Mutating a minibinder against a nucleoside 2-deoxyribosyltransferase

A protein surface that mixes aromatic and aliphatic side chains with many lysines and arginines poses two problems at once. A binder must shield the nonpolar groups from water while accommodating the charges beside them. The site considered here, on nucleoside 2-deoxyribosyltransferase from Candidatus Woykebacteria, is such a surface, and the binder is a helical protein of 91 residues.

Target sequence: MNTKKIITLCSSASHYKQMLRVADKLKRLDYKVKYPFTAGIMKKTGIWEVEHYKTWIQNDADYDRKAFLMRKHFDKVVRCDAILVTNYAKNDQEGYIGANVLMEMGLAFHLKKPIYILNQPDKNSPFTEEIWGVKPIILSEDLSKIRL

Starting binder: SKEVVEKLREILAESNVSKDQYAFLSLLIDGIFANLIPEEISNPDATYQDFIEFFQKPDDLLEEIPPFLEDPEFLKVMREFYEVVKEAAAQ

Every structure and every verdict on binding comes from computation rather than measurement. Each round mutates the best design so far and is compared with it. Residues of the enzyme are marked as the target's, and all others belong to the binder.

Round 1. With p.Phe24Glu and p.Leu27Phe, both in helix 2, the predicted direction of binding is steeply downward. In the starting design, Phe24 rests against target Phe37 and Phe68, while Leu27 fits among target Phe37, Arg65, Phe68 and Leu69. The variant cannot be placed reliably, so its contacts are unknown. A carboxylate on this nonpolar patch and a bulkier ring beside it are both plausible liabilities. Neither is kept.

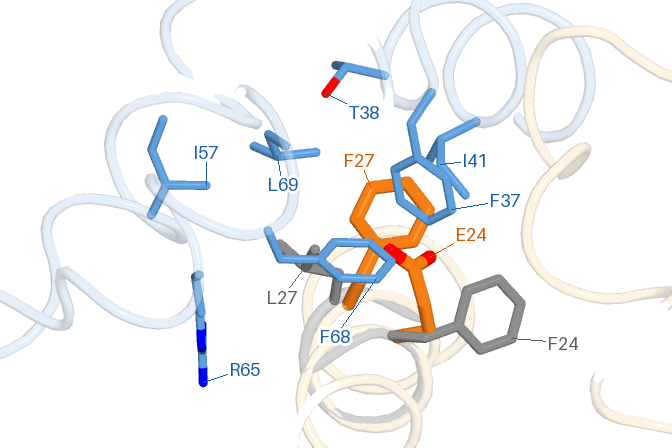
The mutations p.Phe24Glu and p.Leu27Phe, overlaid on the earlier pose near target Phe37, Arg65, Phe68 and Leu69, with old side chains gray, new ones orange and target residues blue. Throughout, dashed lines are the polar contacts of just the one model drawn; the text follows the consensus of the predictions, so the two can differ.

Round 2. The combination of p.Lys19Leu, p.Phe24Val and p.Glu64Arg is predicted to impair binding severely. In helix 2, Lys19 originally pairs with target Asp64 and Phe24 covers the aromatic patch. In helix 4, Glu64 touches target Lys72 and forms a salt bridge with target Lys76. The mutations remove one charge, shrink a nonpolar side chain and reverse another charge. No dependable pose emerges to distinguish their effects, and the starting design stands.

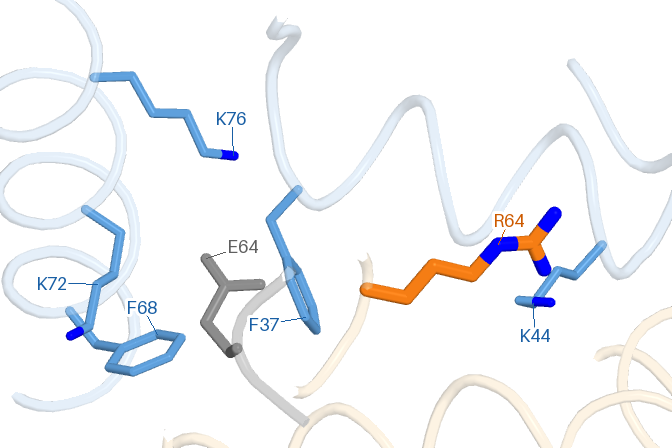
The mutation p.Glu64Arg, overlaid on the earlier pose near target Lys72 and Lys76.

Round 3. In the event of p.Asp20Arg, p.Asp30Glu and p.Glu64Met, predicted affinity falls sharply. Asp20 and Asp30, in helix 2, begin against target Phe68 and in a salt bridge with target Arg65, respectively. The variant again has no trustworthy pose. Lengthening Asp30 preserves its charge, but the other mutations make the binder less acidic opposite a basic surface, which may be the cost. All are discarded.

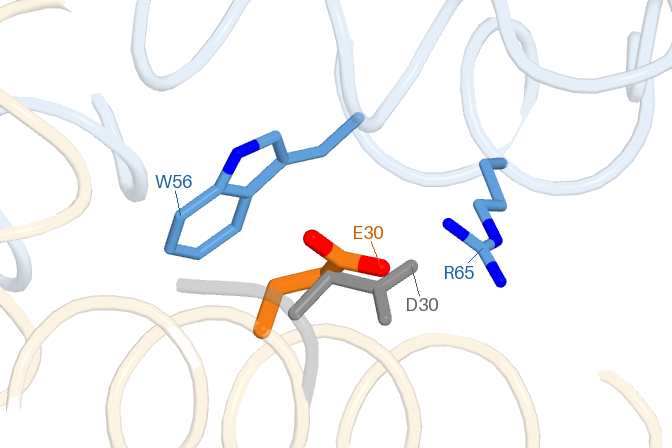
The mutation p.Asp30Glu, overlaid on the earlier pose beside target Trp56 and Arg65.

Round 4. If p.Pro58Asp is tested, it is expected to come out ahead of the best design so far. Pro58, in the loop between helices 3 and 4, has no lasting contact with the target, whereas aspartate lies against target Lys44 and forms a salt bridge with it. The loop also readjusts: Lys57 loses its backbone hydrogen bond to target Lys44, and Leu61 replaces Leu62 on target Phe37. The new charge pair is a likely source of the gain, although removing proline may also free the backbone. Asp58 is carried forward.

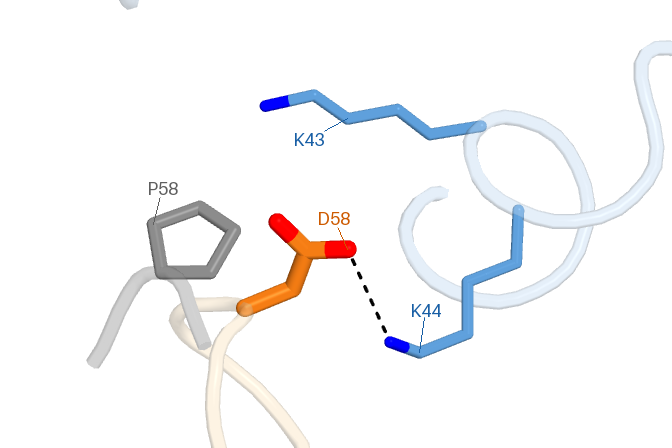
The mutation p.Pro58Asp, with target Lys43 and Lys44.

Round 5. Once p.Glu64Arg is made alone, the modelled binder grips the target far more loosely. In the current model, Glu64 only grazes target Lys72. Arginine brushes target Lys72 and Arg79, and Ile32 loses contact with target Ile41. Repulsion between positive charges is a reasonable inference, since even a loosely engaged side chain feels the charges around it. Glu64 stays.

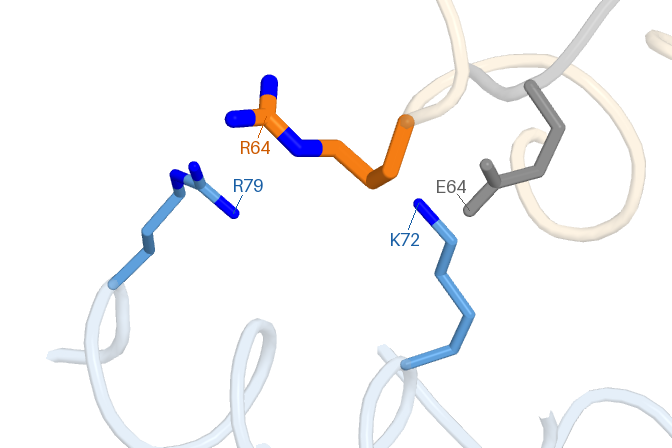
The mutation p.Glu64Arg, with target Lys72 and Arg79.

Round 6. For p.Gly31Arg, p.Phe54Leu and p.Asp59Ser together, predicted binding moves strongly downward. Gly31, in helix 2, lies just within reach of target Ile41, Thr45 and Tyr53, where arginine may not fit. Phe54, in helix 3, leans on target Lys44 and makes a backbone hydrogen bond to it, while loop residue Asp59 hydrogen-bonds to target Tyr35. Without a reliable pose for the variant, crowding cannot be separated from the loss of these contacts. None of the mutations is retained.

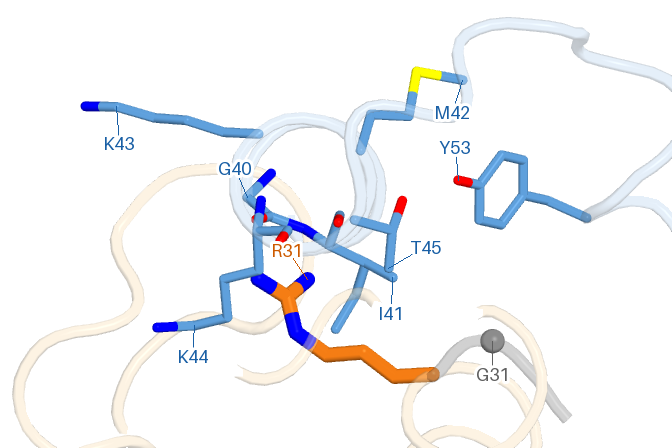
The mutation p.Gly31Arg, overlaid on the earlier pose near target Ile41, Thr45 and Tyr53.

Round 7. The set p.Leu28Met, p.Asn35Thr and p.Asp59Ser is predicted to impair binding. In helix 2, methionine gives up the light contact of Leu28 with target Phe37 and Ile41. Thr35 still meets target Ile47 and His52 but lacks the hydrogen bond from Asn35 to that histidine. In the loop, Ser59 loses the bond to target Tyr35. The shorter polar side chains may simply fail to reach their partners, and the set is dropped.

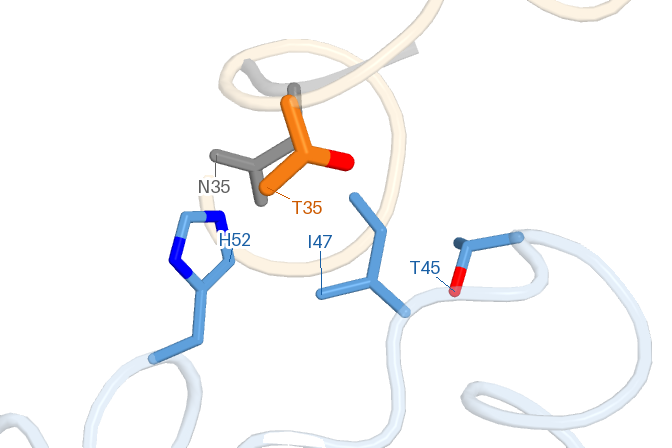
The mutation p.Asn35Thr, with target Thr45, Ile47 and His52.

Round 8. In the event of p.Ala23Leu, p.Lys57Glu and p.Pro66Asp, affinity is predicted to increase. Ala23, in helix 2, reaches only target Phe68, whereas leucine also extends to target Asp64 and Arg65. Lys57 barely reaches target Lys44, and neither Glu57 nor Asp66, in helix 4, makes a steady contact. Leu62 meanwhile settles against target Phe37 and Ile41. Greater burial and a more negative binder could both help, and this round cannot divide the credit. All three mutations are carried forward.

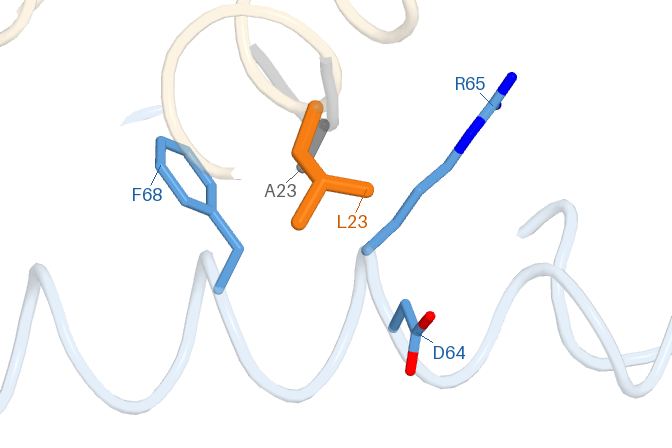
The mutation p.Ala23Leu, with target Asp64, Arg65 and Phe68.

Round 9. If p.Phe24Val, p.Phe54Thr and p.Glu64Tyr are tested together, the prediction puts them behind the best design so far. Val24 touches target Phe68 where Phe24 touched target Phe37. Thr54 keeps the backbone hydrogen bond to target Lys44 but no longer lies against it. Tyr64 adds contact with target Phe68, yet exchanges the salt bridge to target Lys76 for a hydrogen bond. Its broader footprint apparently does not repay the lost rings and charge, and the variant is set aside.

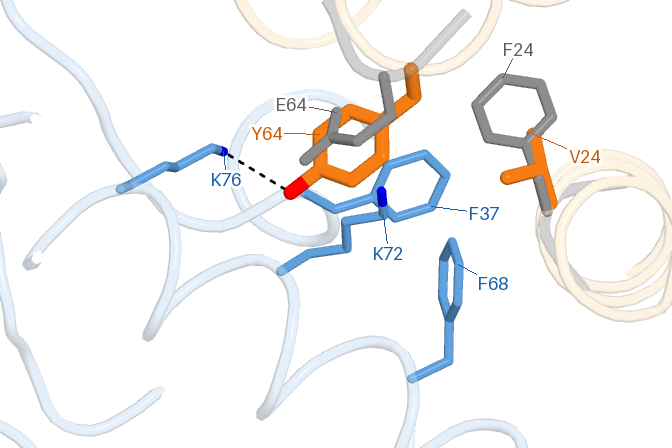
The mutations p.Glu64Tyr and p.Phe24Val, with target Phe37, Phe68, Lys72 and Lys76.

Round 10. Once p.Ile32Val is made, the binder is expected to hold the target about as tightly as before. Ile32, in helix 2, contacts target Ile41 and Thr45, while valine keeps only the former. Elsewhere, Glu57 gains a salt bridge to target Lys44 and Leu61 displaces Leu62 on target Phe37. The missing methyl group seems tolerable in this setting, but with no gain, Ile32 remains.

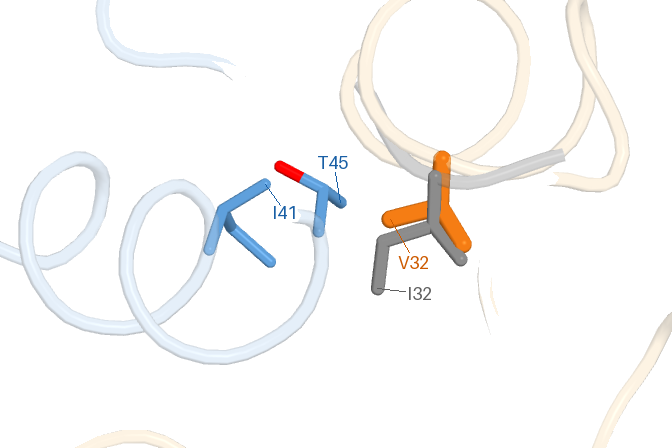
The mutation p.Ile32Val, with target Ile41 and Thr45.

Round 11. With p.Arg9Lys and p.Phe24Tyr, the predicted direction of binding is upward. Tyr24 spans target Phe37 and Phe68, where Phe24 had been touching only the first. Leu28 now engages target Phe37 and Ile41, although Leu23 withdraws from target Asp64 and Arg65 and Ser26 loses its hydrogen bond to that arginine. In helix 1, Arg9 had no steady contact, and Lys9 sits near the like charge of target Arg65. Fuller aromatic packing is the more natural explanation, but neither mutation is tested alone. Both are carried forward.

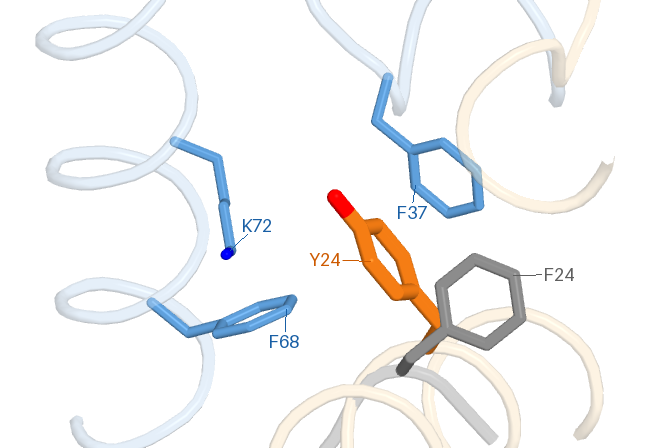
The mutation p.Phe24Tyr, with target Phe37, Phe68 and Lys72.

Round 12. Combining p.Leu23Ala, p.Ile37Asn and p.Tyr48Phe is predicted to weaken binding. Alanine still touches target Phe68, as leucine did. Position 37, in a loop, and position 48, in helix 3, have no steady target contact before or after. Asp20 loses a salt bridge with target Lys72, and Leu28 leaves target Phe37 and Ile41. Helix 2 may be seated differently, although the cause is not isolated. The mutations are not kept.

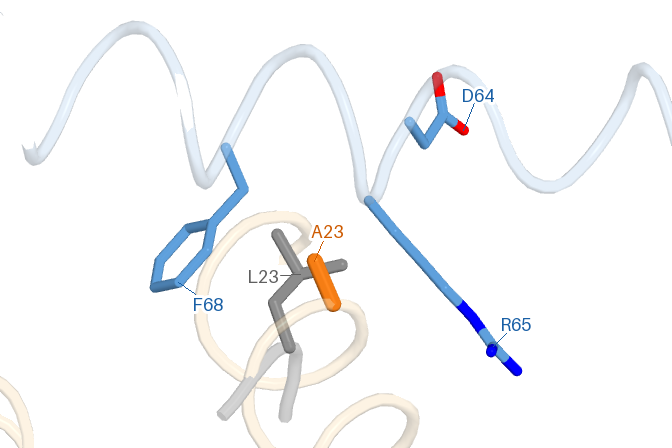
The mutation p.Leu23Ala, with target Asp64, Arg65 and Phe68.

Round 13. In the event of p.Ile32Val and p.Glu70Gln, modelled affinity decreases. Val32 meets target Ile41, whereas Ile32 was touching target Thr45. Position 70, in helix 4, stays clear of the target with either residue. The same Asp20 and Leu28 contacts disappear. Because valine was neutral in round 10, the loss may reflect either the removed negative charge or the changed background. Neither mutation is adopted.

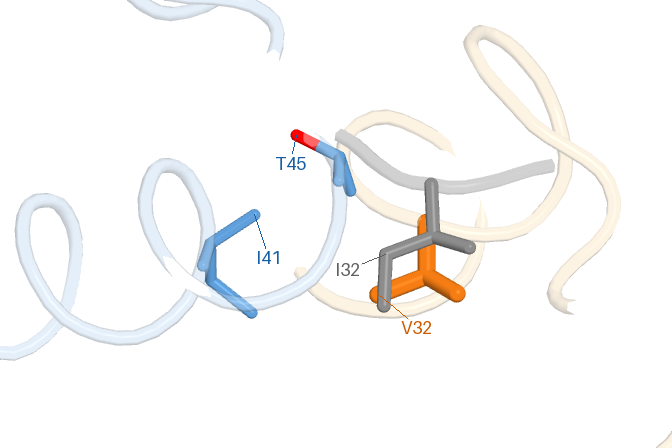
The mutation p.Ile32Val, with target Ile41 and Thr45.

Round 14. If p.Leu61Pro, p.Glu64Asp and p.Ile65Leu are tested, they are expected to trail the best design so far. In the loop, Pro61 retains target Tyr35 but trades target Lys43 and Lys44 for target Pro36 and Phe37. In helix 4, Asp64 pairs with target Lys72 instead of target Lys76, and both it and Leu65 lose contact with target Phe37. This suggests that reach and branching matter even when charge and hydrophobicity are conserved, though proline may also distort the loop. The variant is discarded.

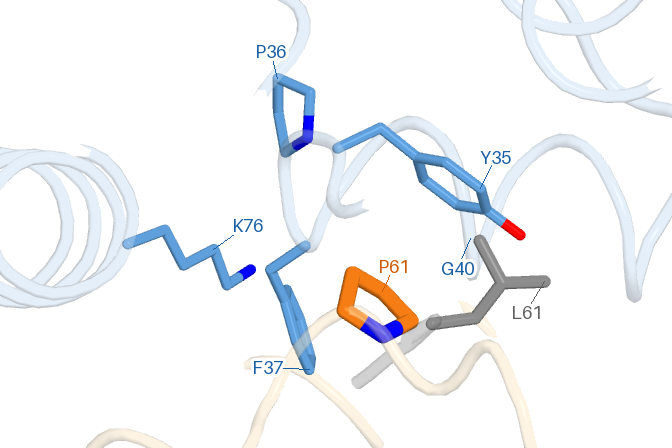
The mutation p.Leu61Pro, with the old binder laid onto the new pose, near target Tyr35, Pro36 and Phe37.

Round 15. Once p.Tyr24Glu, p.Leu27Trp and p.Phe54Trp are made, the predicted grip is much looser. Glu24 gains a salt bridge to target Lys72 but abandons target Phe68. Trp27 also leaves that ring, spreading toward target Ile41 and Tyr53 and hydrogen-bonding to target Thr38. Trp54 stays against target Lys44 without the backbone hydrogen bond. As in round 1, an acid at 24 accompanies a larger residue at 27, and the new contacts seem a poor exchange for the original fit. None is kept.

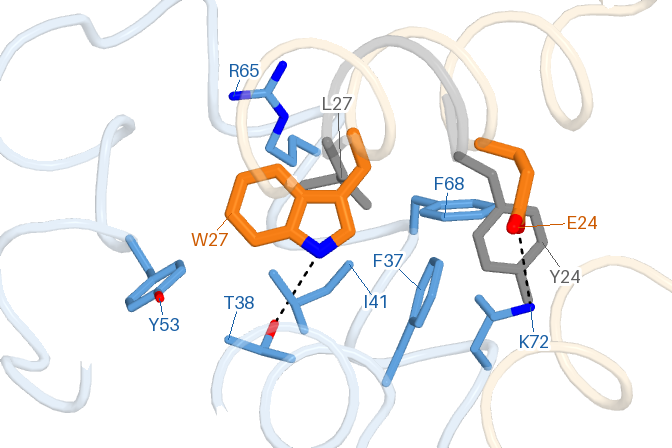
The mutations p.Leu27Trp and p.Tyr24Glu, with target Phe37, Thr38, Ile41, Tyr53, Phe68 and Lys72.

Round 16. For p.Leu23Ala alone, predicted binding goes steeply downward. Both residues touch target Phe68, so the immediate contacts do not explain the size of the loss. The Asp20 salt bridge and Leu28 packing vanish again, as in every variant since round 12, while Lys19 and Ser26 regain their polar partners. Leucine may cover the ring more fully or help seat the helix. This isolated reversal supports a role for Leu23 in round 8, although the milder loss in round 12 remains unexplained. Leu23 is retained.

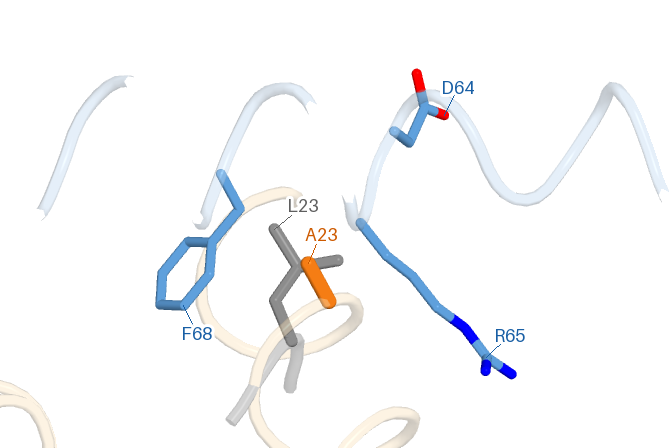
The mutation p.Leu23Ala, with target Asp64, Arg65 and Phe68.

The best design overall is that of round 11. It carries p.Arg9Lys, p.Ala23Leu, p.Phe24Tyr, p.Lys57Glu, p.Pro58Asp and p.Pro66Asp, has a confidently modelled interface, and is predicted to bind far better than the starting design.

Final binder: SKEVVEKLKEILAESNVSKDQYLYLSLLIDGIFANLIPEEISNPDATYQDFIEFFQEDDDLLEEIDPFLEDPEFLKVMREFYEVVKEAAAQ

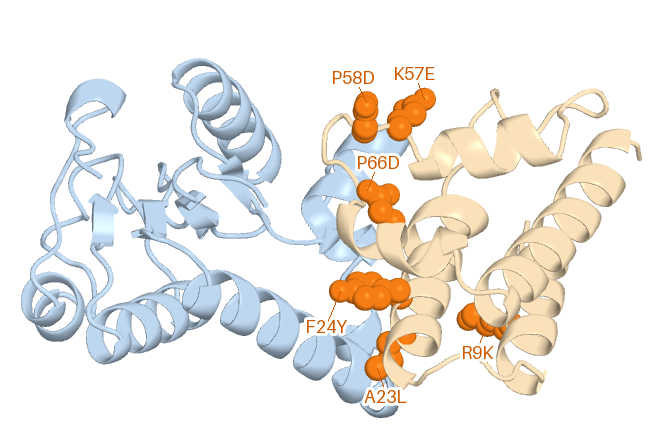
The whole final complex, with the target pale blue, the binder pale orange and side chains that differ from the start as orange spheres.

The predictions favor a closely fitted nonpolar center on target Phe37, Ile41 and Phe68. Helix 2 supplies it through leucine at 23, an aromatic ring at 24 and leucines at 27 and 28, while Leu62 and Ile65 close over target Phe37. At the margins, Phe54 and Leu61 lie against target Lys44, and Asn35 hydrogen-bonds to target His52.

Around this center, the predictions favor acids facing the target's basic residues: Asp20 with target Lys72, Asp30 with target Arg65, Asp60 with target Lys27, Glu63 with target Lys34, Glu64 with target Lys76, and Glu57 and Asp58 in the loop beside target Lys44. Single mutations give the firmest support to Leu23, Asp58 and Glu64, and argue against alanine at 23 and arginine at 64. With less certainty, because they appear only in combinations, the predictions also disfavor an acidic or small residue at 24, large rings at 27, arginine at 31 and replacement of Phe54.